# Shaping a minibinder against a bacterial N-acetyltransferase

The binder covers a mostly hydrophobic surface of a bacterial N-acetyltransferase, where side chains from strands, helices and loops meet alongside a glutamate and an arginine.

Target sequence: MFTYDLGEGAALQILELHQASALLEFVKENREYLGKWMGWAKDMQTREDAEGFIKRGLTRFNENGLPWVGIWLEGRMAGGILFFPVDEAINSTEIGYWLGQQVAGRGLMTRALRSMLRYPFEFLKLNRVGLQADVRNIRSRAVAERLGFTFEGIRRQSWMHDGQLIDLATYSLLAHEWRELQQH

Starting 69-residue minibinder: SKRNENGEPLWLIRFEFTKDGEPRVKEFRVFAPDLAYAKLLAAQVRFLQLLKEGEDGTIENHSVRLEQL

Folding the sequences together gives this model.
């Protein structure tokens, strides 16, 4: 009822408050790796910080119907996927995703996102899912490209991370493109 | 009203949807301490069941209702 099986020992589970210690431990184990790209990984120091992160996701889930989920591999937290608030004027959301260092590079995120993307497109009937990644984040960009996202361009010096202005590679996937990809 | 060992009331989550043109209903019984948490559980059921049921069919007109038993 509360997990979605991805096969091969992997599962999706909505982030819930009882998982706060597991989330904090996952972040502690991967802080340097995740912190290269994600400020929240550097900021999450205490259980209360992890609870705050989860509460933000639950609040957005209640408001928009789009959850923040953990990716679990063999009973351990391995990563996650989150959605940003829906822009109702254009029926669009943004997506973020991460994996722990020990599980990266094995296709797990691509499998997880193939399942997760059905929700905004097929069940909420959104028109667009966007994503942005540091141009240097080759792994994250490769995931977007394998999933059929269209590269829209580079937003120069459009984000502050770790005291530095960075360039963001911008991607999108449209509902009709998603439908075409499912018909192979 | 029914309660578990922690004193939490029982809730009925009623998930309604159409699959390949056929109306379907699934019911789930969960314990939750209050309405806010019960609503969270109902939203989780909707999300996960949509992913599961959508694996082999077209899902439309989905909704969830919640009732304390």

The binder's helix lays Leu40 and Ala43 against target Phe61, Phe47 among target Ile14, Pro67, Val69, Met116 and Tyr119, and Leu48 along the target's N-terminus. Nothing is measured in a lab: structures are predicted, and each effect is called from how a model rates the interface. Each design is made from, and compared with, the best so far, called the incumbent.

## p.Leu40Val/p.Gly54Trp

Would you expect p.Leu40Val/p.Gly54Trp to destabilise the complex? Yes, it is likely destabilised severely, and the binder cannot be placed reliably. Leu40 normally meets target Leu58 and Phe61, while Gly54 grazes target Arg118 and Phe123. Valine may fall short, or tryptophan may crowd its neighbours. The starting design remains the incumbent.

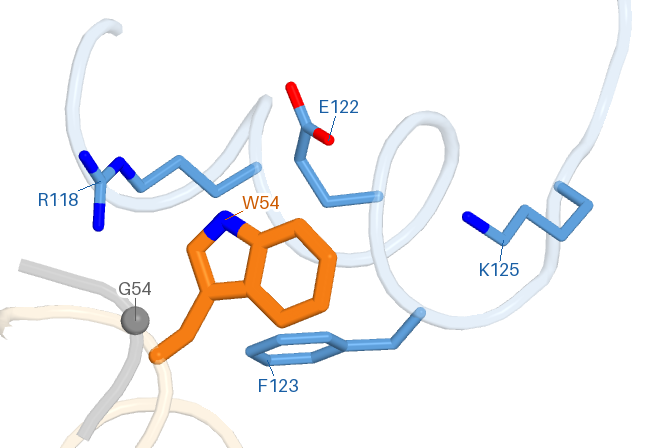
The p.Gly54Trp change near target Arg118 and Phe123, with the old side chain gray, the new one orange and target residues blue. In every panel, a dashed line is a polar contact in that particular model; a bond that most other predictions lack is treated as absent in the text.

## p.Gln44Glu/p.Gly54Ser

Up, down, or flat: predicted binding after p.Gln44Glu/p.Gly54Ser? Up, and both changes carry forward. Unlike glycine, Ser54 hydrogen-bonds to target Arg118 and rests against target Phe123. Position 44 trades its hydrogen bond with target Glu16 for a like-charge encounter, and leaves target Phe2, which binder Phe28 and Val30 now reach. Serine looks the likelier contributor, but neither change is tested alone.

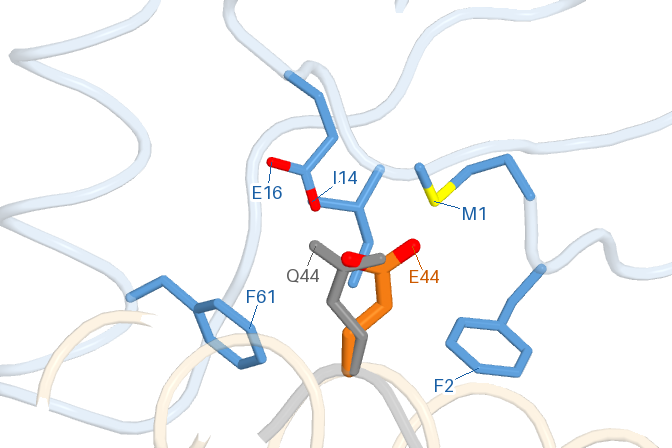
The p.Gln44Glu change beside target Phe2, Ile14 and Glu16.

## p.Tyr37Arg/p.Phe47Trp

Good or bad for modelled binding: p.Tyr37Arg/p.Phe47Trp? Good, making this the incumbent. Tyr37 hardly reaches target Glu16, whereas Arg37 forms a salt bridge with it. Trp47 keeps phenylalanine's partners and adds target Tyr4, Leu12 and Val69. Charge pairing and a better-filled hydrophobic pocket may both contribute.

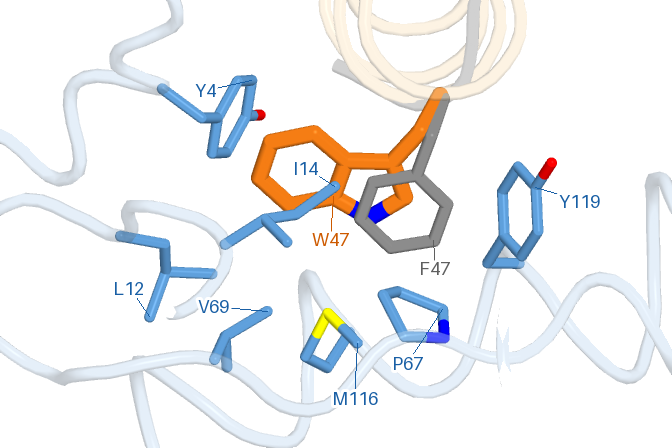
The p.Phe47Trp change among target Tyr4, Leu12, Ile14, Val69 and Tyr119.

## p.Ser54Glu/p.His62Met

Does p.Ser54Glu/p.His62Met affect how the binder binds? It seems to: predicted binding weakens sharply, leaving no trustworthy arrangement. In the incumbent, both residues touch target Phe123, and Ser54 hydrogen-bonds to target Arg118. Glutamate could pair with that arginine in principle, but may be too long here.

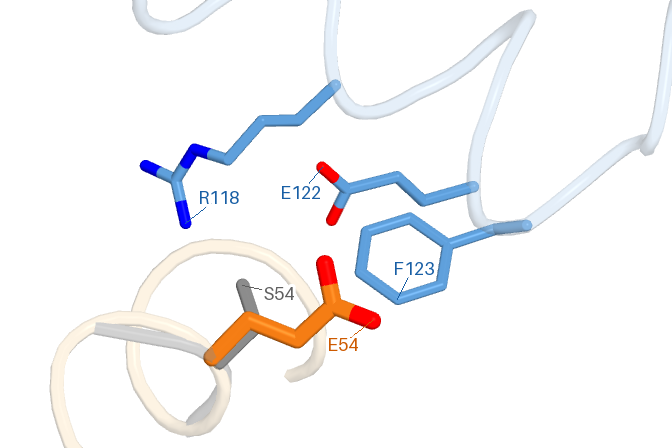
The p.Ser54Glu change, laid onto the incumbent's pose, near target Arg118, Glu122 and Phe123.

## p.Leu40Phe/p.Ala43Glu

Any binding penalty from p.Leu40Phe/p.Ala43Glu? Yes, a penalty is predicted. Phe40 retains target Leu58 and Phe61 and adds target Glu16, while Glu43 still meets target Phe61. With contacts preserved, the cost may come from stripping water off a carboxylate beside an aromatic ring.

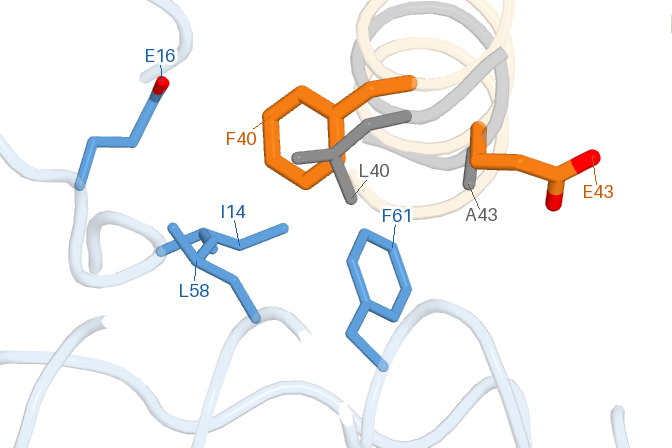
The p.Leu40Phe/p.Ala43Glu changes beside target Glu16, Leu58 and Phe61.

## p.Arg37Asn/p.Glu44Tyr

Is p.Arg37Asn/p.Glu44Tyr expected to increase affinity? No; a large decrease is expected. Asn37 gives up the salt bridge to target Glu16. Tyr44 removes a like-charge pairing and extends to target Leu58 and Phe61, so either those gains cannot replace the bridge or the ring itself fits poorly.

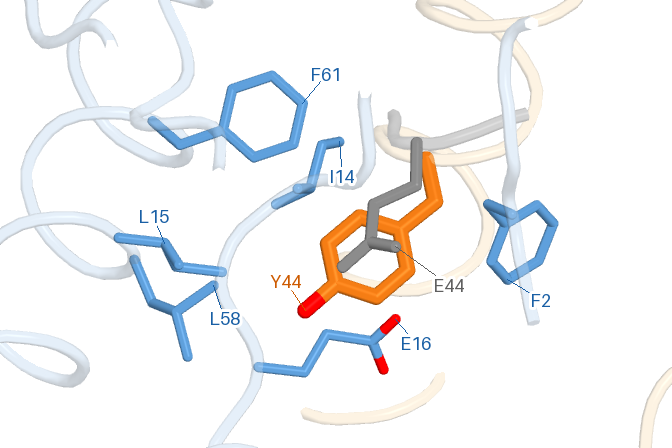
The p.Glu44Tyr change near target Glu16, Leu58 and Phe61.

## p.Ala43Leu/p.His62Asn

Would you expect p.Ala43Leu/p.His62Asn to destabilise the complex? No, stability likely stays about the same, so the incumbent stands. Leu43 touches target Phe61 as alanine does, though binder Leu40 loses that contact. Asn62 releases target Phe123, and binder Ile59 takes it up. These exchanges seem to balance.

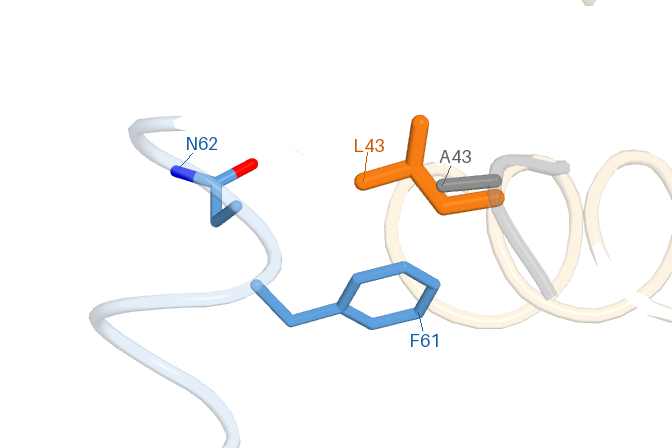
The p.Ala43Leu change beside target Phe61 and Asn62.

## p.Leu51Phe/p.Lys52Gln

Up, down, or flat: computed binding after p.Leu51Phe/p.Lys52Gln? Down. Phe51 touches more of the target's helix but loses leucine's backbone hydrogen bond to target Arg118. Gln52 largely withdraws from target Tyr4, and binder Trp47 loses target Val69. The ring may nudge the binder out of position.

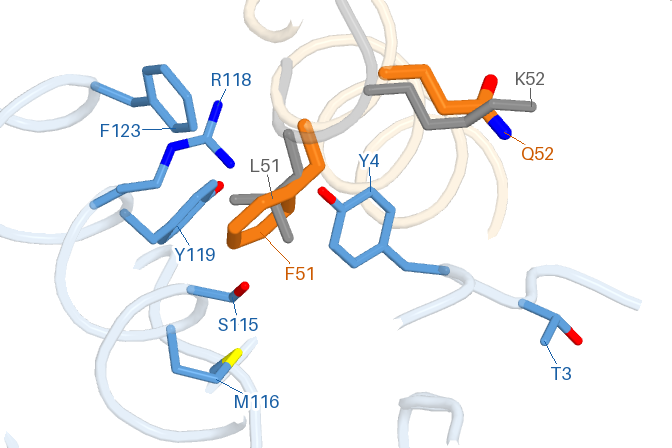
The p.Leu51Phe/p.Lys52Gln changes near target Tyr4, Arg118 and Tyr119.

## p.Glu44Leu/p.Ile59Thr

Good or bad for predicted binding: p.Glu44Leu/p.Ile59Thr? Very bad, with no dependable placement of the binder. Glu44 lies against target Phe2 and Ile14, close to target Glu16, while Ile59 only brushes target Phe123. Leucine looks suitable for that site, so the contacts do not explain this result.

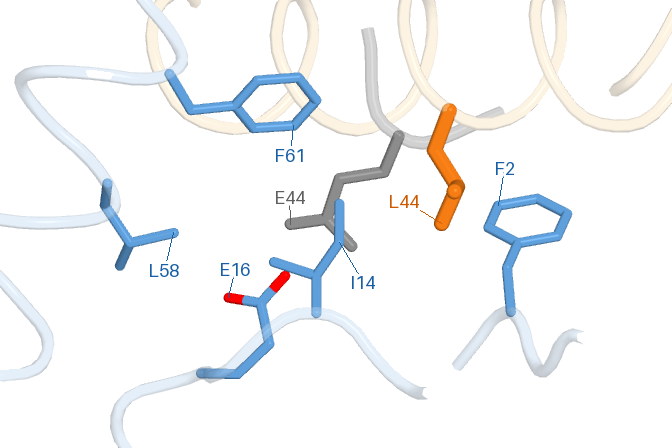
The p.Glu44Leu change near target Phe2, Ile14 and Glu16.

## p.Val45Ile/p.Leu51Trp

Does p.Val45Ile/p.Leu51Trp affect binding? It seems to: modelled binding weakens greatly, and the binder's position becomes uncertain. Val45 normally meets target Phe2, and Leu51 sits against target Tyr4 and Arg118. Tryptophan is the more drastic enlargement and plausibly overfills its site.

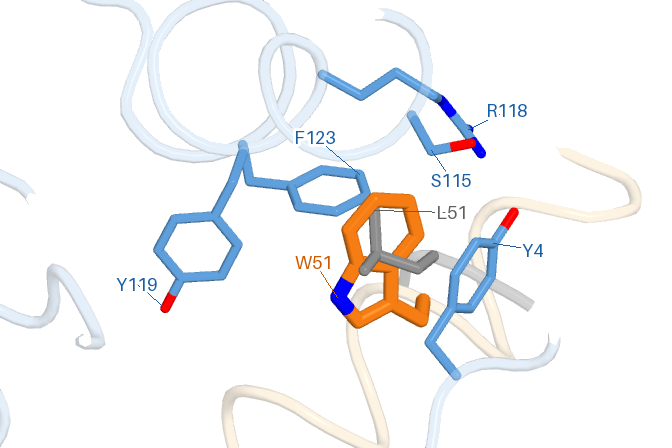
The p.Leu51Trp change near target Tyr4, Arg118 and Phe123.

## p.Ala43Asp/p.Glu55Tyr

Any binding penalty from p.Ala43Asp/p.Glu55Tyr? Yes, a heavy one is predicted, and no convincing complex emerges. Aspartate would put charge where Ala43 meets target Phe61, while tyrosine could disrupt Glu55's hydrogen bond to target Tyr4. Either might be responsible.

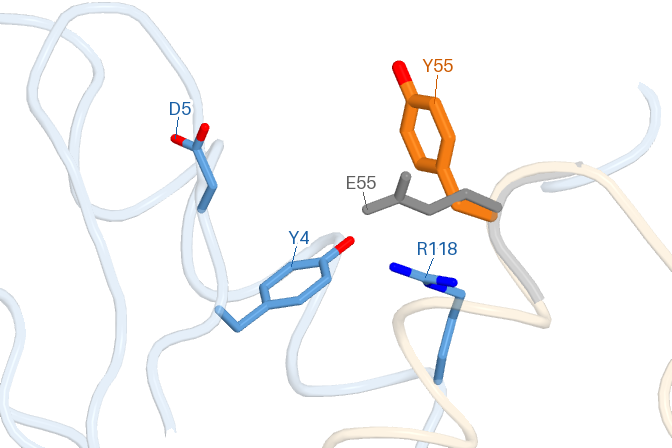
The p.Glu55Tyr change, laid onto the incumbent's pose, near target Tyr4, Asp5 and Arg118.

## p.Arg46Val/p.Leu48Phe

Is p.Arg46Val/p.Leu48Phe expected to increase affinity? No; a decrease is expected. Val46 loses arginine's faint contact with target Tyr119. Phe48 covers target Phe2, Thr3 and Tyr4 just as leucine does, but binder Glu44 and Lys52 lose their contacts with that stretch, suggesting that the ring displaces neighbours.

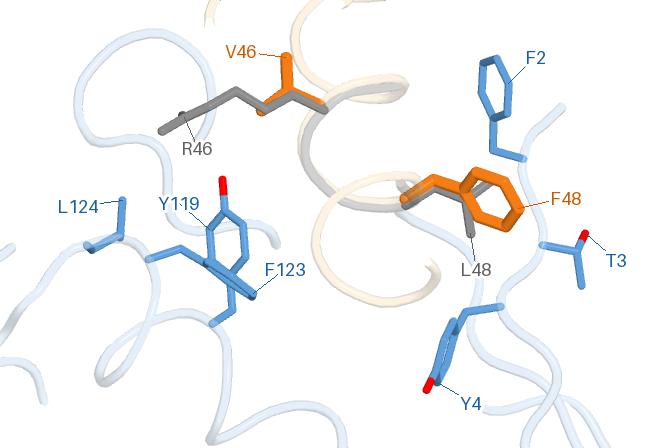
The p.Arg46Val/p.Leu48Phe changes near target Phe2, Tyr4 and Tyr119.

## p.Glu44Asp/p.Leu50Glu

Would you expect p.Glu44Asp/p.Leu50Glu to destabilise the complex? Yes, likely by a great deal, and its geometry is left unresolved. Leu50 normally lies against target Tyr119 and Phe123, probably a poor home for a charge. Shortening Glu44 beside target Phe2 and Ile14 may also cost.

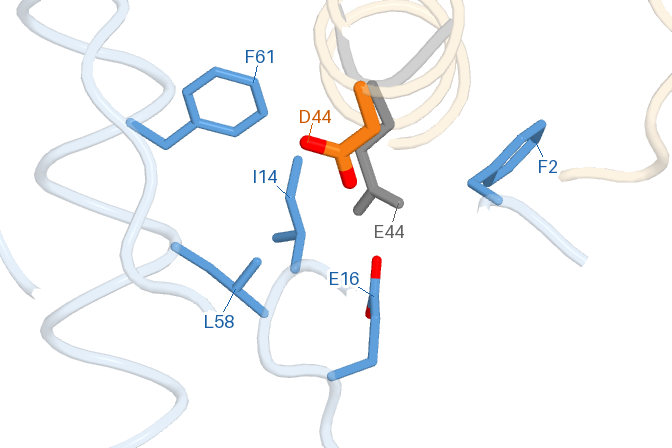
The p.Glu44Asp change, laid onto the incumbent's pose, near target Phe2, Ile14 and Glu16.

## p.Leu48Phe/p.Leu51Tyr

Up, down, or flat: predicted binding after p.Leu48Phe/p.Leu51Tyr? Far down. Tyr51 hydrogen-bonds to the backbone of target Ser115 and Met116 but loses target Arg118. Phe48 keeps only target Phe2, and binder Trp47 loses target Val69 and Met116. New hydrogen bonds apparently cannot repay disturbed packing.

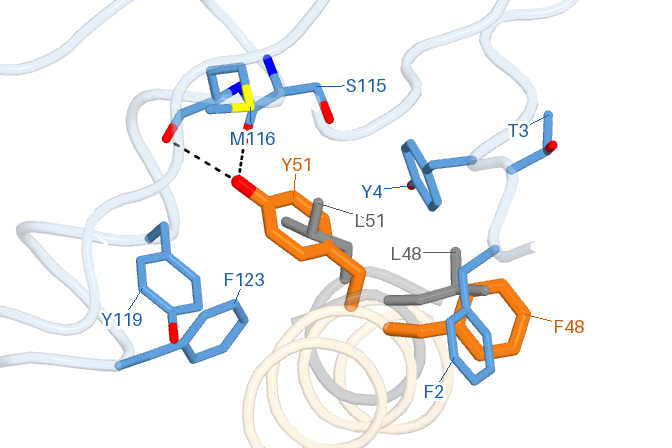
The p.Leu48Phe/p.Leu51Tyr changes near target Phe2, Ser115 and Met116.

## p.Glu44Asp/p.Ile59Leu

Good or bad for computed binding: p.Glu44Asp/p.Ile59Leu? Very bad. Asp44 keeps glutamate's neighbours, including target Glu16, and Leu59 settles against target Phe123. Binder Arg46 gains a hydrogen bond to target Tyr119, while binder Trp47 loses target Leu12. These modest shifts do not explain so large a drop.

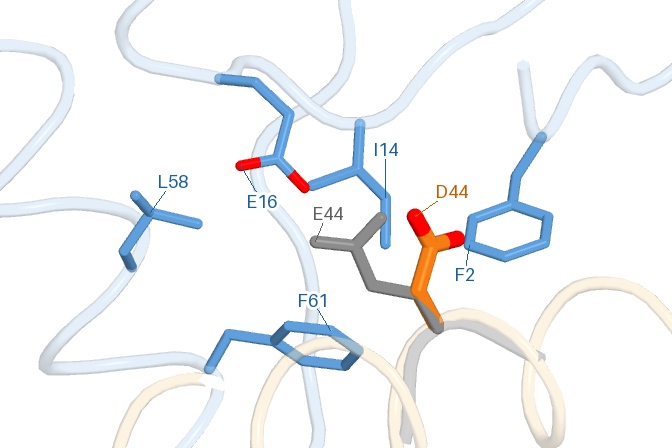
The p.Glu44Asp change beside target Phe2, Ile14 and Glu16.

## p.Arg46Asn/p.Leu51Met

Does p.Arg46Asn/p.Leu51Met affect predicted binding? It doesn't appear to, and the incumbent stays. Asn46, like arginine, only skims target Tyr119. Met51 adds target Ser115 and Met116 while preserving the backbone hydrogen bond to target Arg118. A flexible chain seems to fit where rings do not.

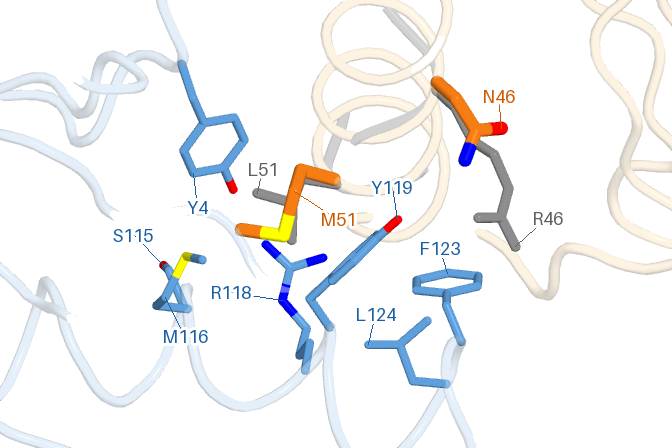
The p.Arg46Asn/p.Leu51Met changes near target Met116, Arg118 and Tyr119.

## p.Glu44Arg/p.Ser54Thr

Any binding penalty from p.Glu44Arg/p.Ser54Thr? Yes, a penalty is predicted. Arg44 turns the like-charge pairing with target Glu16 into a salt bridge, but binder Arg37 loses its own, and binder Leu40 leaves target Leu58 and Phe61. Thr54 keeps serine's contacts. One bridge seemingly replaces another at the expense of packing.

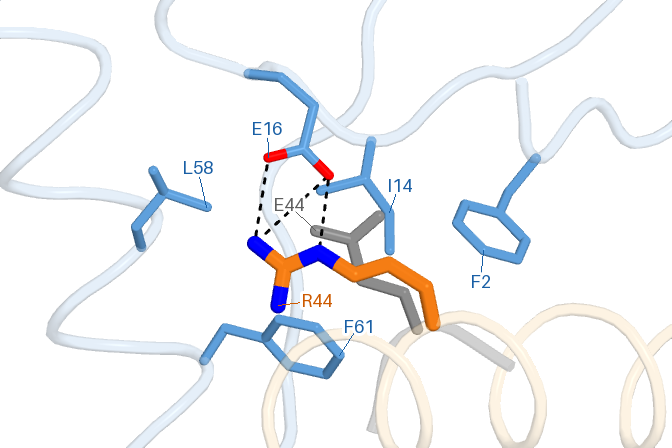
The p.Glu44Arg change near target Glu16, Leu58 and Phe61.

## p.Lys52Glu/p.Glu55Asn

Is p.Lys52Glu/p.Glu55Asn expected to increase affinity? No; essentially no difference is expected, and neither change is kept. Glu52 still leans on target Tyr4. Asn55 preserves the hydrogen bond to that tyrosine and adds one to target Arg118. The particular charges here seem to matter little.

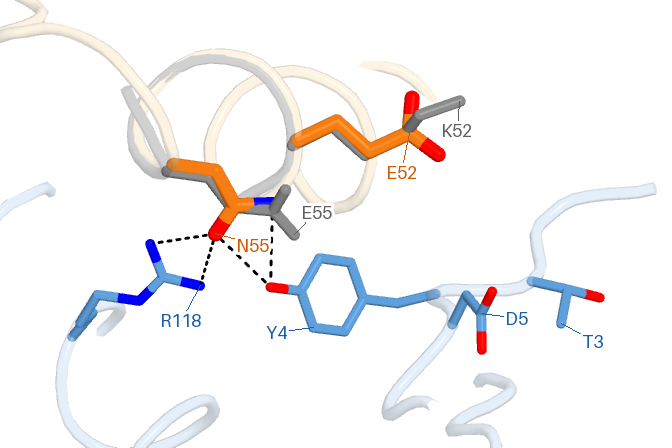
The p.Lys52Glu/p.Glu55Asn changes beside target Tyr4 and Arg118.

## The final design and what the target wants

The best design carries p.Tyr37Arg/p.Gln44Glu/p.Phe47Trp/p.Gly54Ser. Its predicted binding is far better than the starting design's, and its interface is modelled with confidence.

Final sequence: SKRNENGEPLWLIRFEFTKDGEPRVKEFRVFAPDLARAKLLAAEVRWLQLLKESEDGTIENHSVRLEQL

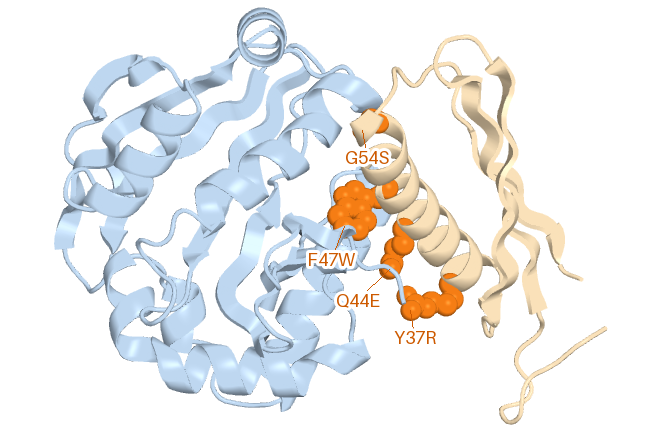
The whole final complex, with the target pale blue, the binder pale orange and side chains that differ from the start as orange spheres.

The predictions favor a hydrophobic helix face centred on Trp47, in the pocket lined by target Tyr4, Leu12, Ile14, Pro67, Val69, Met116 and Tyr119. Around it they favor aliphatic binder residues: Leu40 and Ala43 against target Phe61, Val45 and Leu48 against target Phe2, Leu50 against target Tyr119 and Phe123, and leucine or methionine at 51.

Polar contacts flank this face, with binder Arg37 paired to target Glu16, a small Ser54 bonded to target Arg118, and glutamate or asparagine at 55 bonded to target Tyr4. Binder Glu44 is favored despite the nearby like charge, as every design replacing it fares worse.

The predictions disfavor aromatic rings at binder positions 48 and 51, acids at 43 and 50, and bulk at 54. Because changes always come in pairs, each of these single-position preferences remains an inference.